User: What chemical problem does this site on an SCP domain-containing protein from flowering plants (Mesangiospermae) pose for an 88-residue minibinder?

Target: MSWSDTVASYAQNYANQRAADCALEHSDSGGLYGENIFKGSGSDWTAKDAVDLWVREEENYDYYSNTCADGEMCGHYTQAVWANSVGLGCARVNCDGDGVFITCNYRSPGNFNGEWPY

Starting binder: QRLDEEYAEVRAEQEILRDVVRDDPELVRQVDENIAGLDRLRESLRGNPEKFRALLHIFHYKGNSIIWRGLSPEQRREFRRRVAEARR

Here is the predicted structure of the unmutated complex.
Amino acid sequence: MSWSDTVASYAQNYANQRAADCALEHSDSGGLYGENIFKGSGSDWTAKDAVDLWVREEENYDYYSNTCADGEMCGHYTQAVWANSVGLGCARVNCDGDGVFITCNYRSPGNFNGEWPY
Amino acid sequence: QRLDEEYAEVRAEQEILRDVVRDDPELVRQVDENIAGLDRLRESLRGNPEKFRALLHIFHYKGNSIIWRGLSPEQRREFRRRVAEARR
């Protein structure tokens, strides 16, 4: 896995769009990229904080069955570790009112139903 | 300074993983590729500590997950135990 300036430019453009409302909503890349998003109130959130929350979902993930614990989320973790997602780009913006929006995009996309992430 | 410590922690976990899988040459090769990839990432982003810090965590989890499917349940428990001990 390596940093991709192309993917990062996509992430930055989307984060800039979200700065006005800080809405925790996915972009639409038309199937080009996977995506993890994060929103926090205040100004002290970092990309590391967002990644920590995303990969922490590993504790809810069962590899043998490729399932997530009932009522939990695993999709941020499974996308982050998706074997074929080899390009990464991220962006962080301060939102106009309050908050920080952070997004990471992945080339190629992951989280296909029924497929193991690794 | 602090980024160097974060890098060293991730690197040390890869060394633990390498030892846990030492009897499987293919898994050792994959861990060595993860370490080499980590070193290349650090070099390519040394002028960008914010980008490197963001990627370090993802690269760390992704590198471990690629090895994970080849580990036995015993090896997974051993790895987690040794990482926990190293962080004390």

Reply: The binder has to cover exposed nonpolar side chains, including the target's Met1, Trp3, Val51, Leu88 and Tyr118, while accommodating charges at Lys48, Asp52 and Glu58. It lays its third helix across this mixed surface. All structures and binding effects here are computed, and none is measured. Each candidate mutates the baseline, the best binder so far, and is compared with it.

User: Which way do Leu55Asp, Tyr61Val and Pro73Tyr together shift affinity?

Reply: Downward; predicted affinity drops. On helix 3, Leu55 originally rests against target Trp3 and Leu88, and Tyr61 against target Val55. Pro73, on helix 4, grazes target Tyr64. The candidate cannot be placed reliably, so lost nonpolar contact is only an inference, and no single mutation takes the blame.

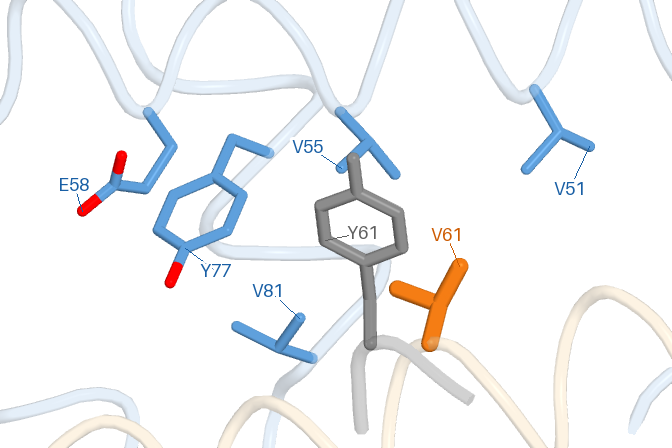
Tyr61Val, with the old side chain in gray, the new in orange, and target residues including Val55, Glu58 and Tyr77 in blue. Each close-up shows one of several predicted models, with close polar atoms joined by dashes; the text goes by what most predictions agree on, which may be fewer bonds.

User: What happens to affinity with Ile58Trp?

Reply: It is predicted to fall. Ile58, midway along helix 3, sits among target Met1, Val51 and Leu88. No dependable pose emerges with tryptophan, whose double ring may be too large for that space.

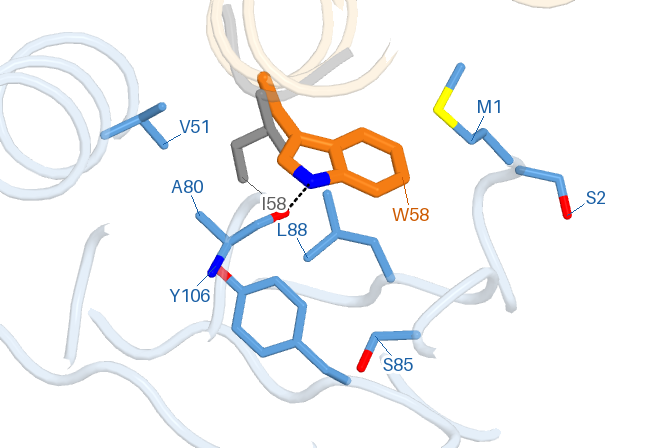
Ile58Trp beside target Met1, Val51 and Leu88.

User: Is binding lower or higher after Ile58Ala?

Reply: Lower, in the prediction. The new contacts are uncertain, but a methyl group probably cannot fill the space isoleucine occupies. With both a larger and a smaller residue losing ground, this position seems to need a close fit.

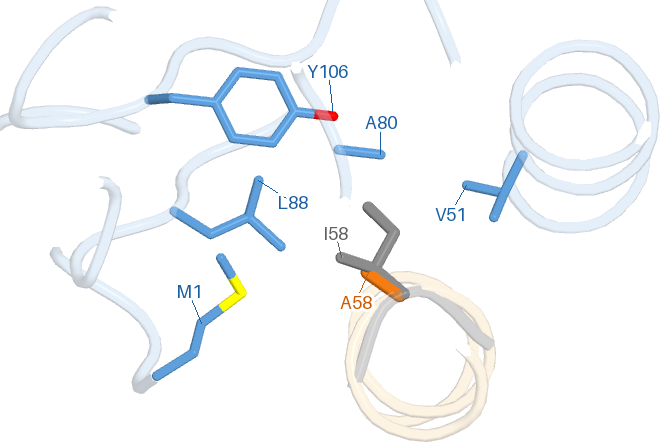
Ile58Ala laid onto the baseline pose, near target Met1, Val51 and Leu88.

User: Rate Ile58Trp combined with Trp68Val and Arg80Lys.

Reply: Harmful to predicted binding. Trp68, late in helix 3, leans on target Tyr118 in the baseline, while Arg80 on helix 4 has no lasting partner. The candidate's placement is unresolved. Ile58Trp is already unfavorable alone, and the other mutations do not rescue it.

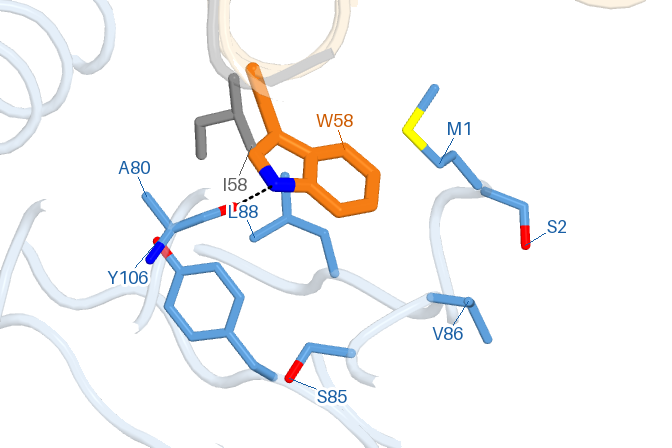
Ile58Trp with target Met1, Ala80, Leu88 and Tyr106.

User: After Leu55Asn, does binding go down?

Reply: Yes, modelled binding goes down, and no trustworthy pose remains. Asparagine is close to leucine in size, but its amide prefers water or hydrogen-bond partners, so it may sit poorly against target Trp3 and Leu88.

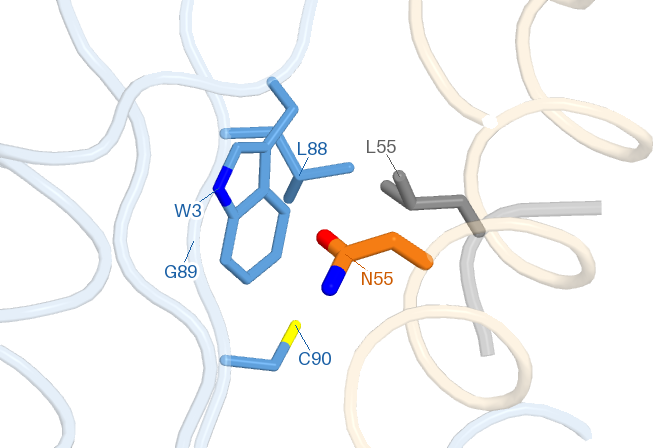
Leu55Asn near target Trp3, Leu88 and Cys90.

User: Does Phe59Leu favor or disfavor binding?

Reply: It strongly favors predicted binding and becomes the baseline. Phe59 on helix 3 only brushes target Met1, whereas leucine settles against it. Binder Phe52 gains contact with target Trp3, binder Ala54 meets target Cys90, and binder Arg53 moves from target Lys48 to Ala47. The smaller side chain may let the whole helix seat better.

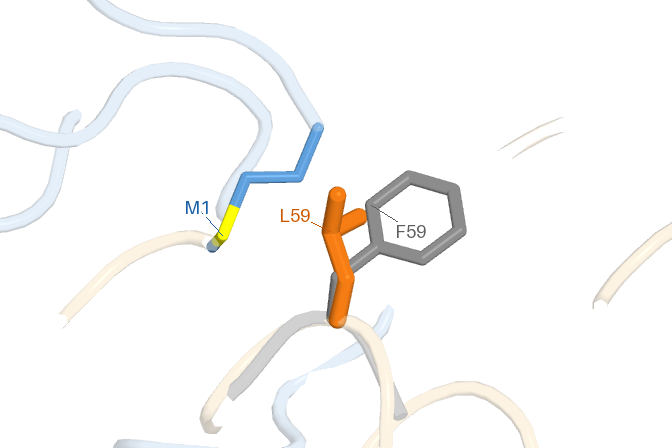
Phe59Leu beside target Met1.

User: Predict the direction for Glu9Met, Arg53Thr and Leu55Arg.

Reply: Sharply downward in computed affinity. Beforehand, Glu9 on helix 1 skims target Lys48, Arg53 meets target Thr46 and Ala47, and Leu55 touches target Met1, Trp3 and Leu88. Afterward there is no reliable arrangement to inspect. A charge in that nonpolar patch is a plausible cost, though the three effects cannot be separated.

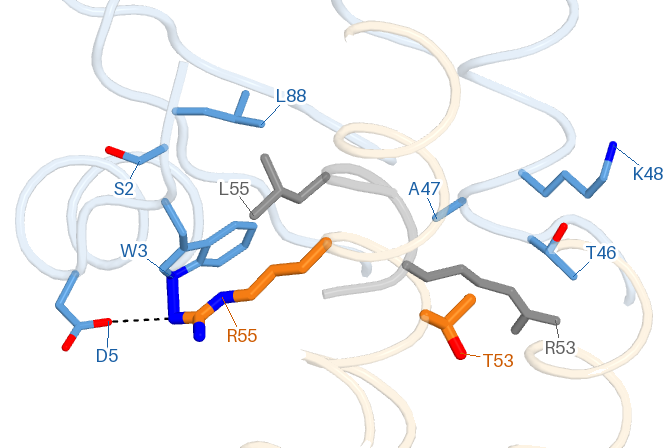
Leu55Arg and Arg53Thr with target Trp3, Thr46, Ala47 and Leu88.

User: What happens when Trp68Tyr is introduced?

Reply: Predicted affinity rises, and the mutation is kept. In this baseline tryptophan only grazes target Glu58. Tyrosine hydrogen-bonds to it and lies against target Tyr118, so a ring bearing a hydroxyl seems to suit both neighbors. Target Tyr64 also gains contact with binder Pro73 and a hydrogen bond to the backbone of binder Leu71, although some packing is lost, including binder Phe52 against target Trp3.

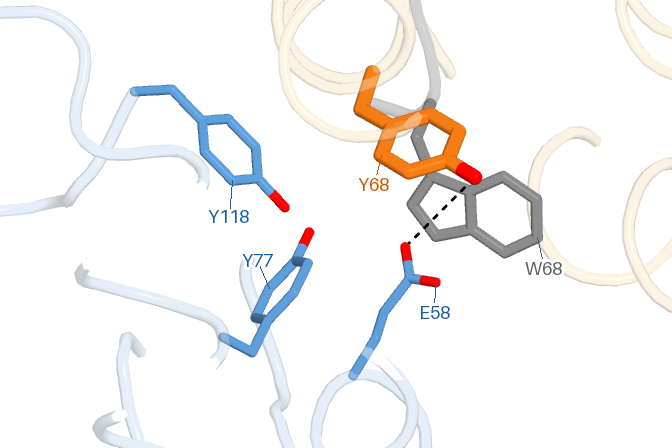
Trp68Tyr with target Glu58, Tyr77 and Tyr118.

User: Is binding lower or higher after Leu55Gly, His57Glu and Lys62Arg?

Reply: Higher, as modelled, and all three helix 3 mutations enter the baseline. Arg62 keeps lysine's contacts with target Met1 and Val81 and its hydrogen bonds to the target backbone at Trp82 and Ser85, then adds one at Ala83. Arginine's broad array of donors suits backbone carbonyls.

The other changes look less helpful: Gly55 gives up target Trp3 and hardly reaches Leu88, while Glu57 keeps target Val51, loses Lys48 and lies near the like-charged Asp52. However, binder Arg40, Leu45 and Glu50 now engage target Ser2, Trp3 and Ala47, respectively. No single mutation can be credited.

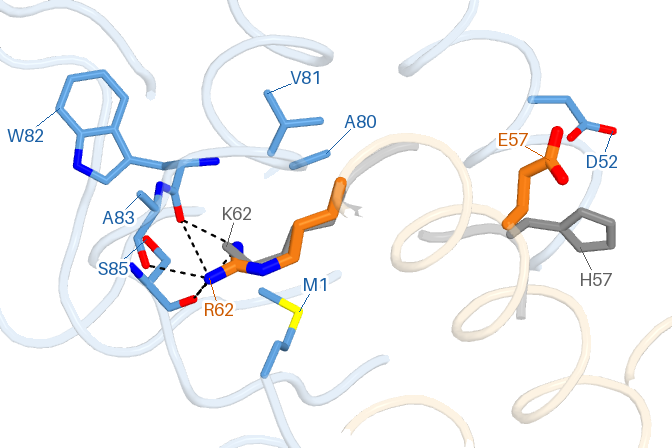
Lys62Arg and His57Glu with target Asp52, Trp82, Ala83 and Ser85.

User: Rate Leu45Ile, Ser65His and Arg69Val.

Reply: Very harmful to expected binding. In the baseline, Leu45 on helix 2 touches target Trp3. On helix 3, Ser65 and Arg69 both meet target Tyr118, and the arginine also reaches target Tyr63. Histidine might crowd this spot and valine fall short, but without a credible pose that is conjecture.

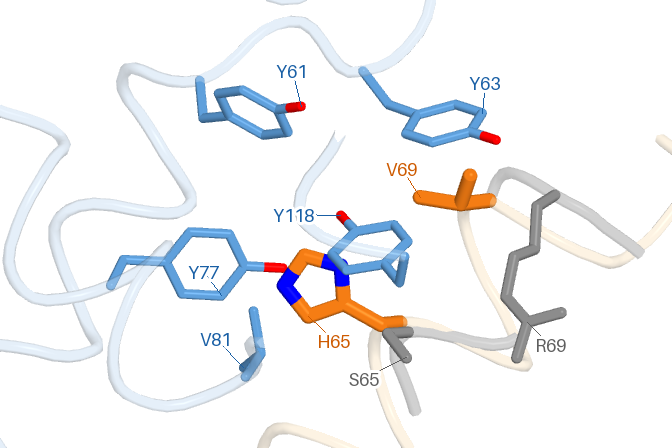
Ser65His and Arg69Val laid onto the baseline pose, near target Tyr63, Val81 and Tyr118.

User: Does binding go down after Arg53Gln?

Reply: Yes, predicted binding goes down a long way. Both side chains lie against target Lys48 from early in helix 3, so the contacts do not explain the loss.

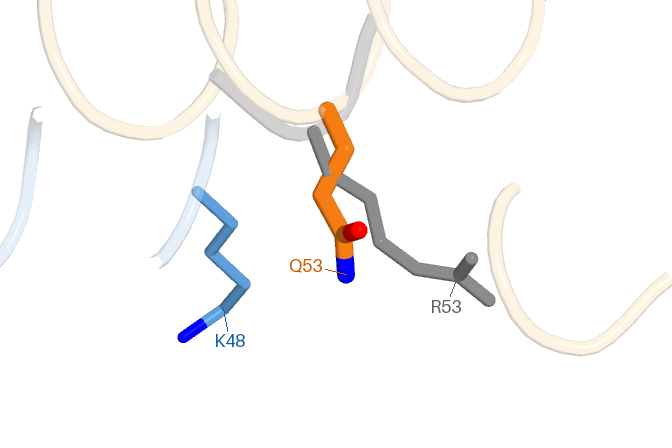
Arg53Gln beside target Lys48.

User: Does Leu45Phe favor or disfavor binding?

Reply: It disfavors computed binding. Phenylalanine touches target Trp3 as leucine does, but distant contacts change. Among them, binder Asn64 gains hydrogen bonds to target Glu58 and Tyr77, while binder Arg62, Tyr68 and Arg69 lose packing against target Ala83, Glu58 and Tyr63, respectively. The larger ring may nudge the binder out of its best fit.

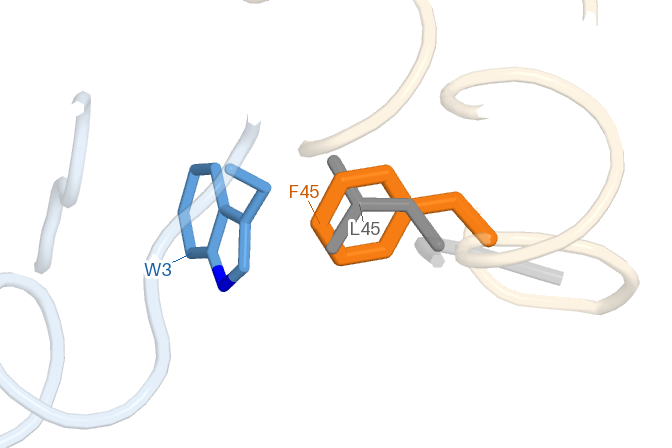
Leu45Phe beside target Trp3.

User: Which way do Arg62Thr, Tyr68Gly and Arg69Ser shift affinity?

Reply: Far downward, by prediction, and the binder sits differently. Thr62 touches target Val51 in place of arginine's hydrogen-bond network, Gly68 holds nothing steadily, and Ser69 leaves the target tyrosines for Ala91 and the backbone of Arg92. Shortening all three probably removes anchors that set the pose.

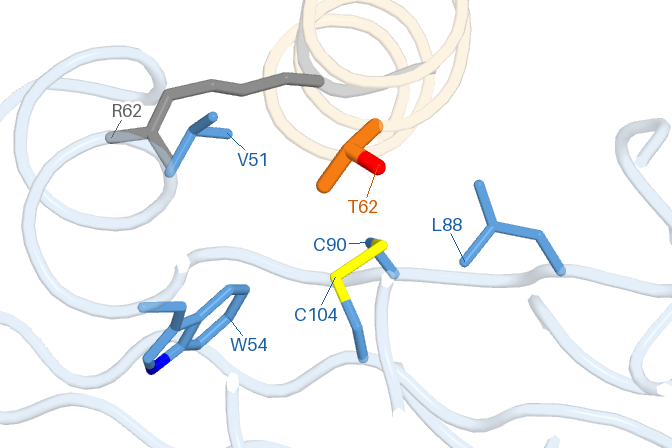
Arg62Thr, with the old binder laid onto the new pose, near target Val51, Trp54 and Leu88.

User: What happens with Glu57Met, Tyr68Asn and Arg69Val?

Reply: Modelled affinity falls, again with a changed pose. Position 57 moves from target Val51 to Met1, Val81 and Ala83. Positions 68 and 69 abandon target Tyr63 and Tyr118 for the area around Trp3. Any relief of charge repulsion apparently fails to offset what is lost.

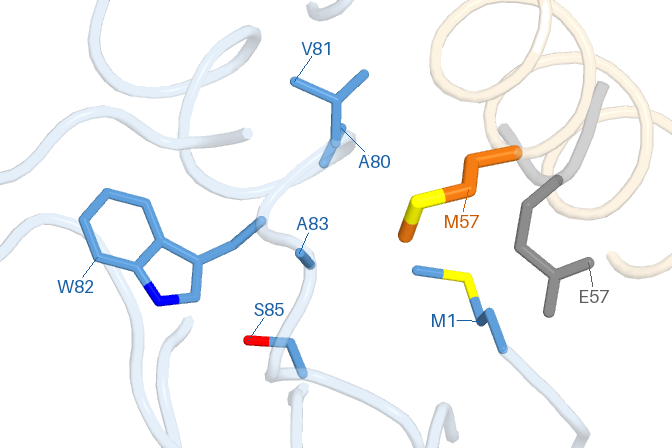
Glu57Met, with the old binder laid onto the new pose, near target Met1, Val81 and Ala83.

User: Is binding lower or higher after Ala54Trp?

Reply: Much lower, in the prediction. Ala54 on helix 3 touches target Ala47, and tryptophan additionally reaches target Trp3, Val51, Cys90, Ile102 and Cys104. Yet hydrogen bonds from binder Arg40 to target Ser2 and from binder Glu50 to the backbone of target Ala47 disappear. The ring may wedge these partners apart, so more contact need not mean a better fit.

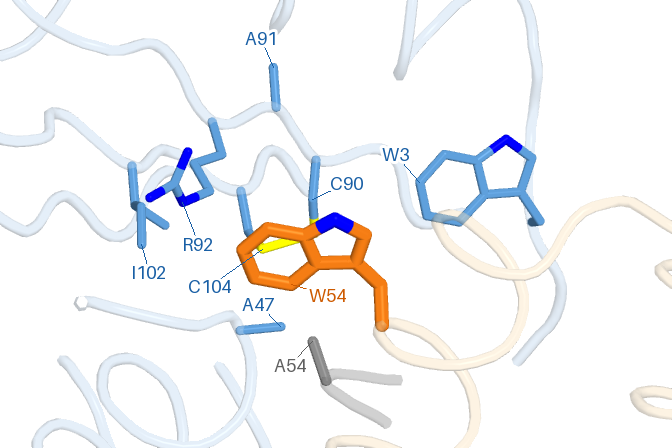
Ala54Trp among target Trp3, Ala47, Cys90 and Cys104.

User: Rate Tyr68Trp.

Reply: Very harmful to predicted binding. Tyrosine's hydrogen bond to target Glu58 and its packing against target Tyr63 and Tyr118 vanish, and tryptophan finds no stable partner. A new contact between binder Ile66 and target Tyr118 does not appear to compensate. This agrees with the earlier swap in the opposite direction.

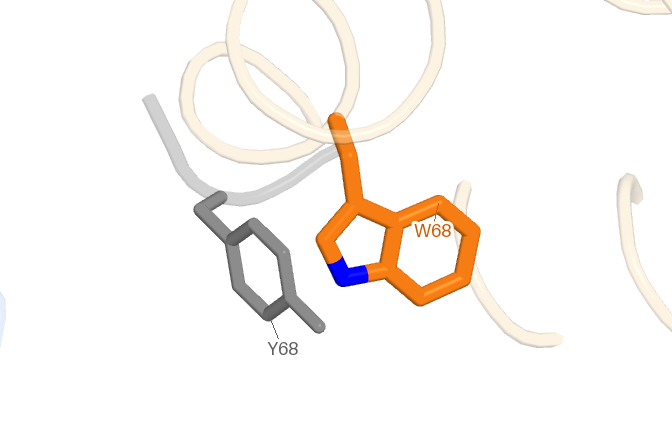
Tyr68Trp, with the old binder laid onto the new pose and no target residue close enough to draw.

User: Which design is best overall?

Reply: The one carrying Leu55Gly, His57Glu, Phe59Leu, Lys62Arg and Trp68Tyr, which is predicted to bind far better than the start, with a confidently modelled interface.

Its sequence: QRLDEEYAEVRAEQEILRDVVRDDPELVRQVDENIAGLDRLRESLRGNPEKFRAGLEILHYRGNSIIYRGLSPEQRREFRRRVAEARR

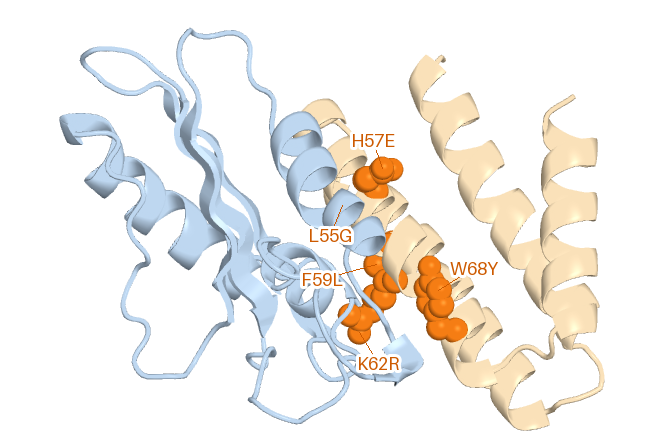
The final complex, with the target pale blue, the binder pale orange and side chains that differ from the start as orange spheres.

User: What does this target want from a binder?

Reply: The predictions favor a third helix with closely fitted nonpolar side chains: isoleucine at 58 against target Val51 and Leu88, leucine at 59 against target Met1, and a small residue at 54. They favor tyrosine at 68, to serve both target Glu58 and Tyr118. Arginine at 62 for the target's backbone loop and at 69 for its tyrosines also appears useful, though that evidence comes from combined mutations. Binder Leu45 is preferred to phenylalanine against target Trp3, and binder Arg53 to glutamine, for unclear reasons.

They disfavor tryptophan at 54, 58 or 68, alanine at 58, and asparagine at 55. Charged residues at 55 are also suspect, although glycine is tolerated there alongside Glu57 and Arg62.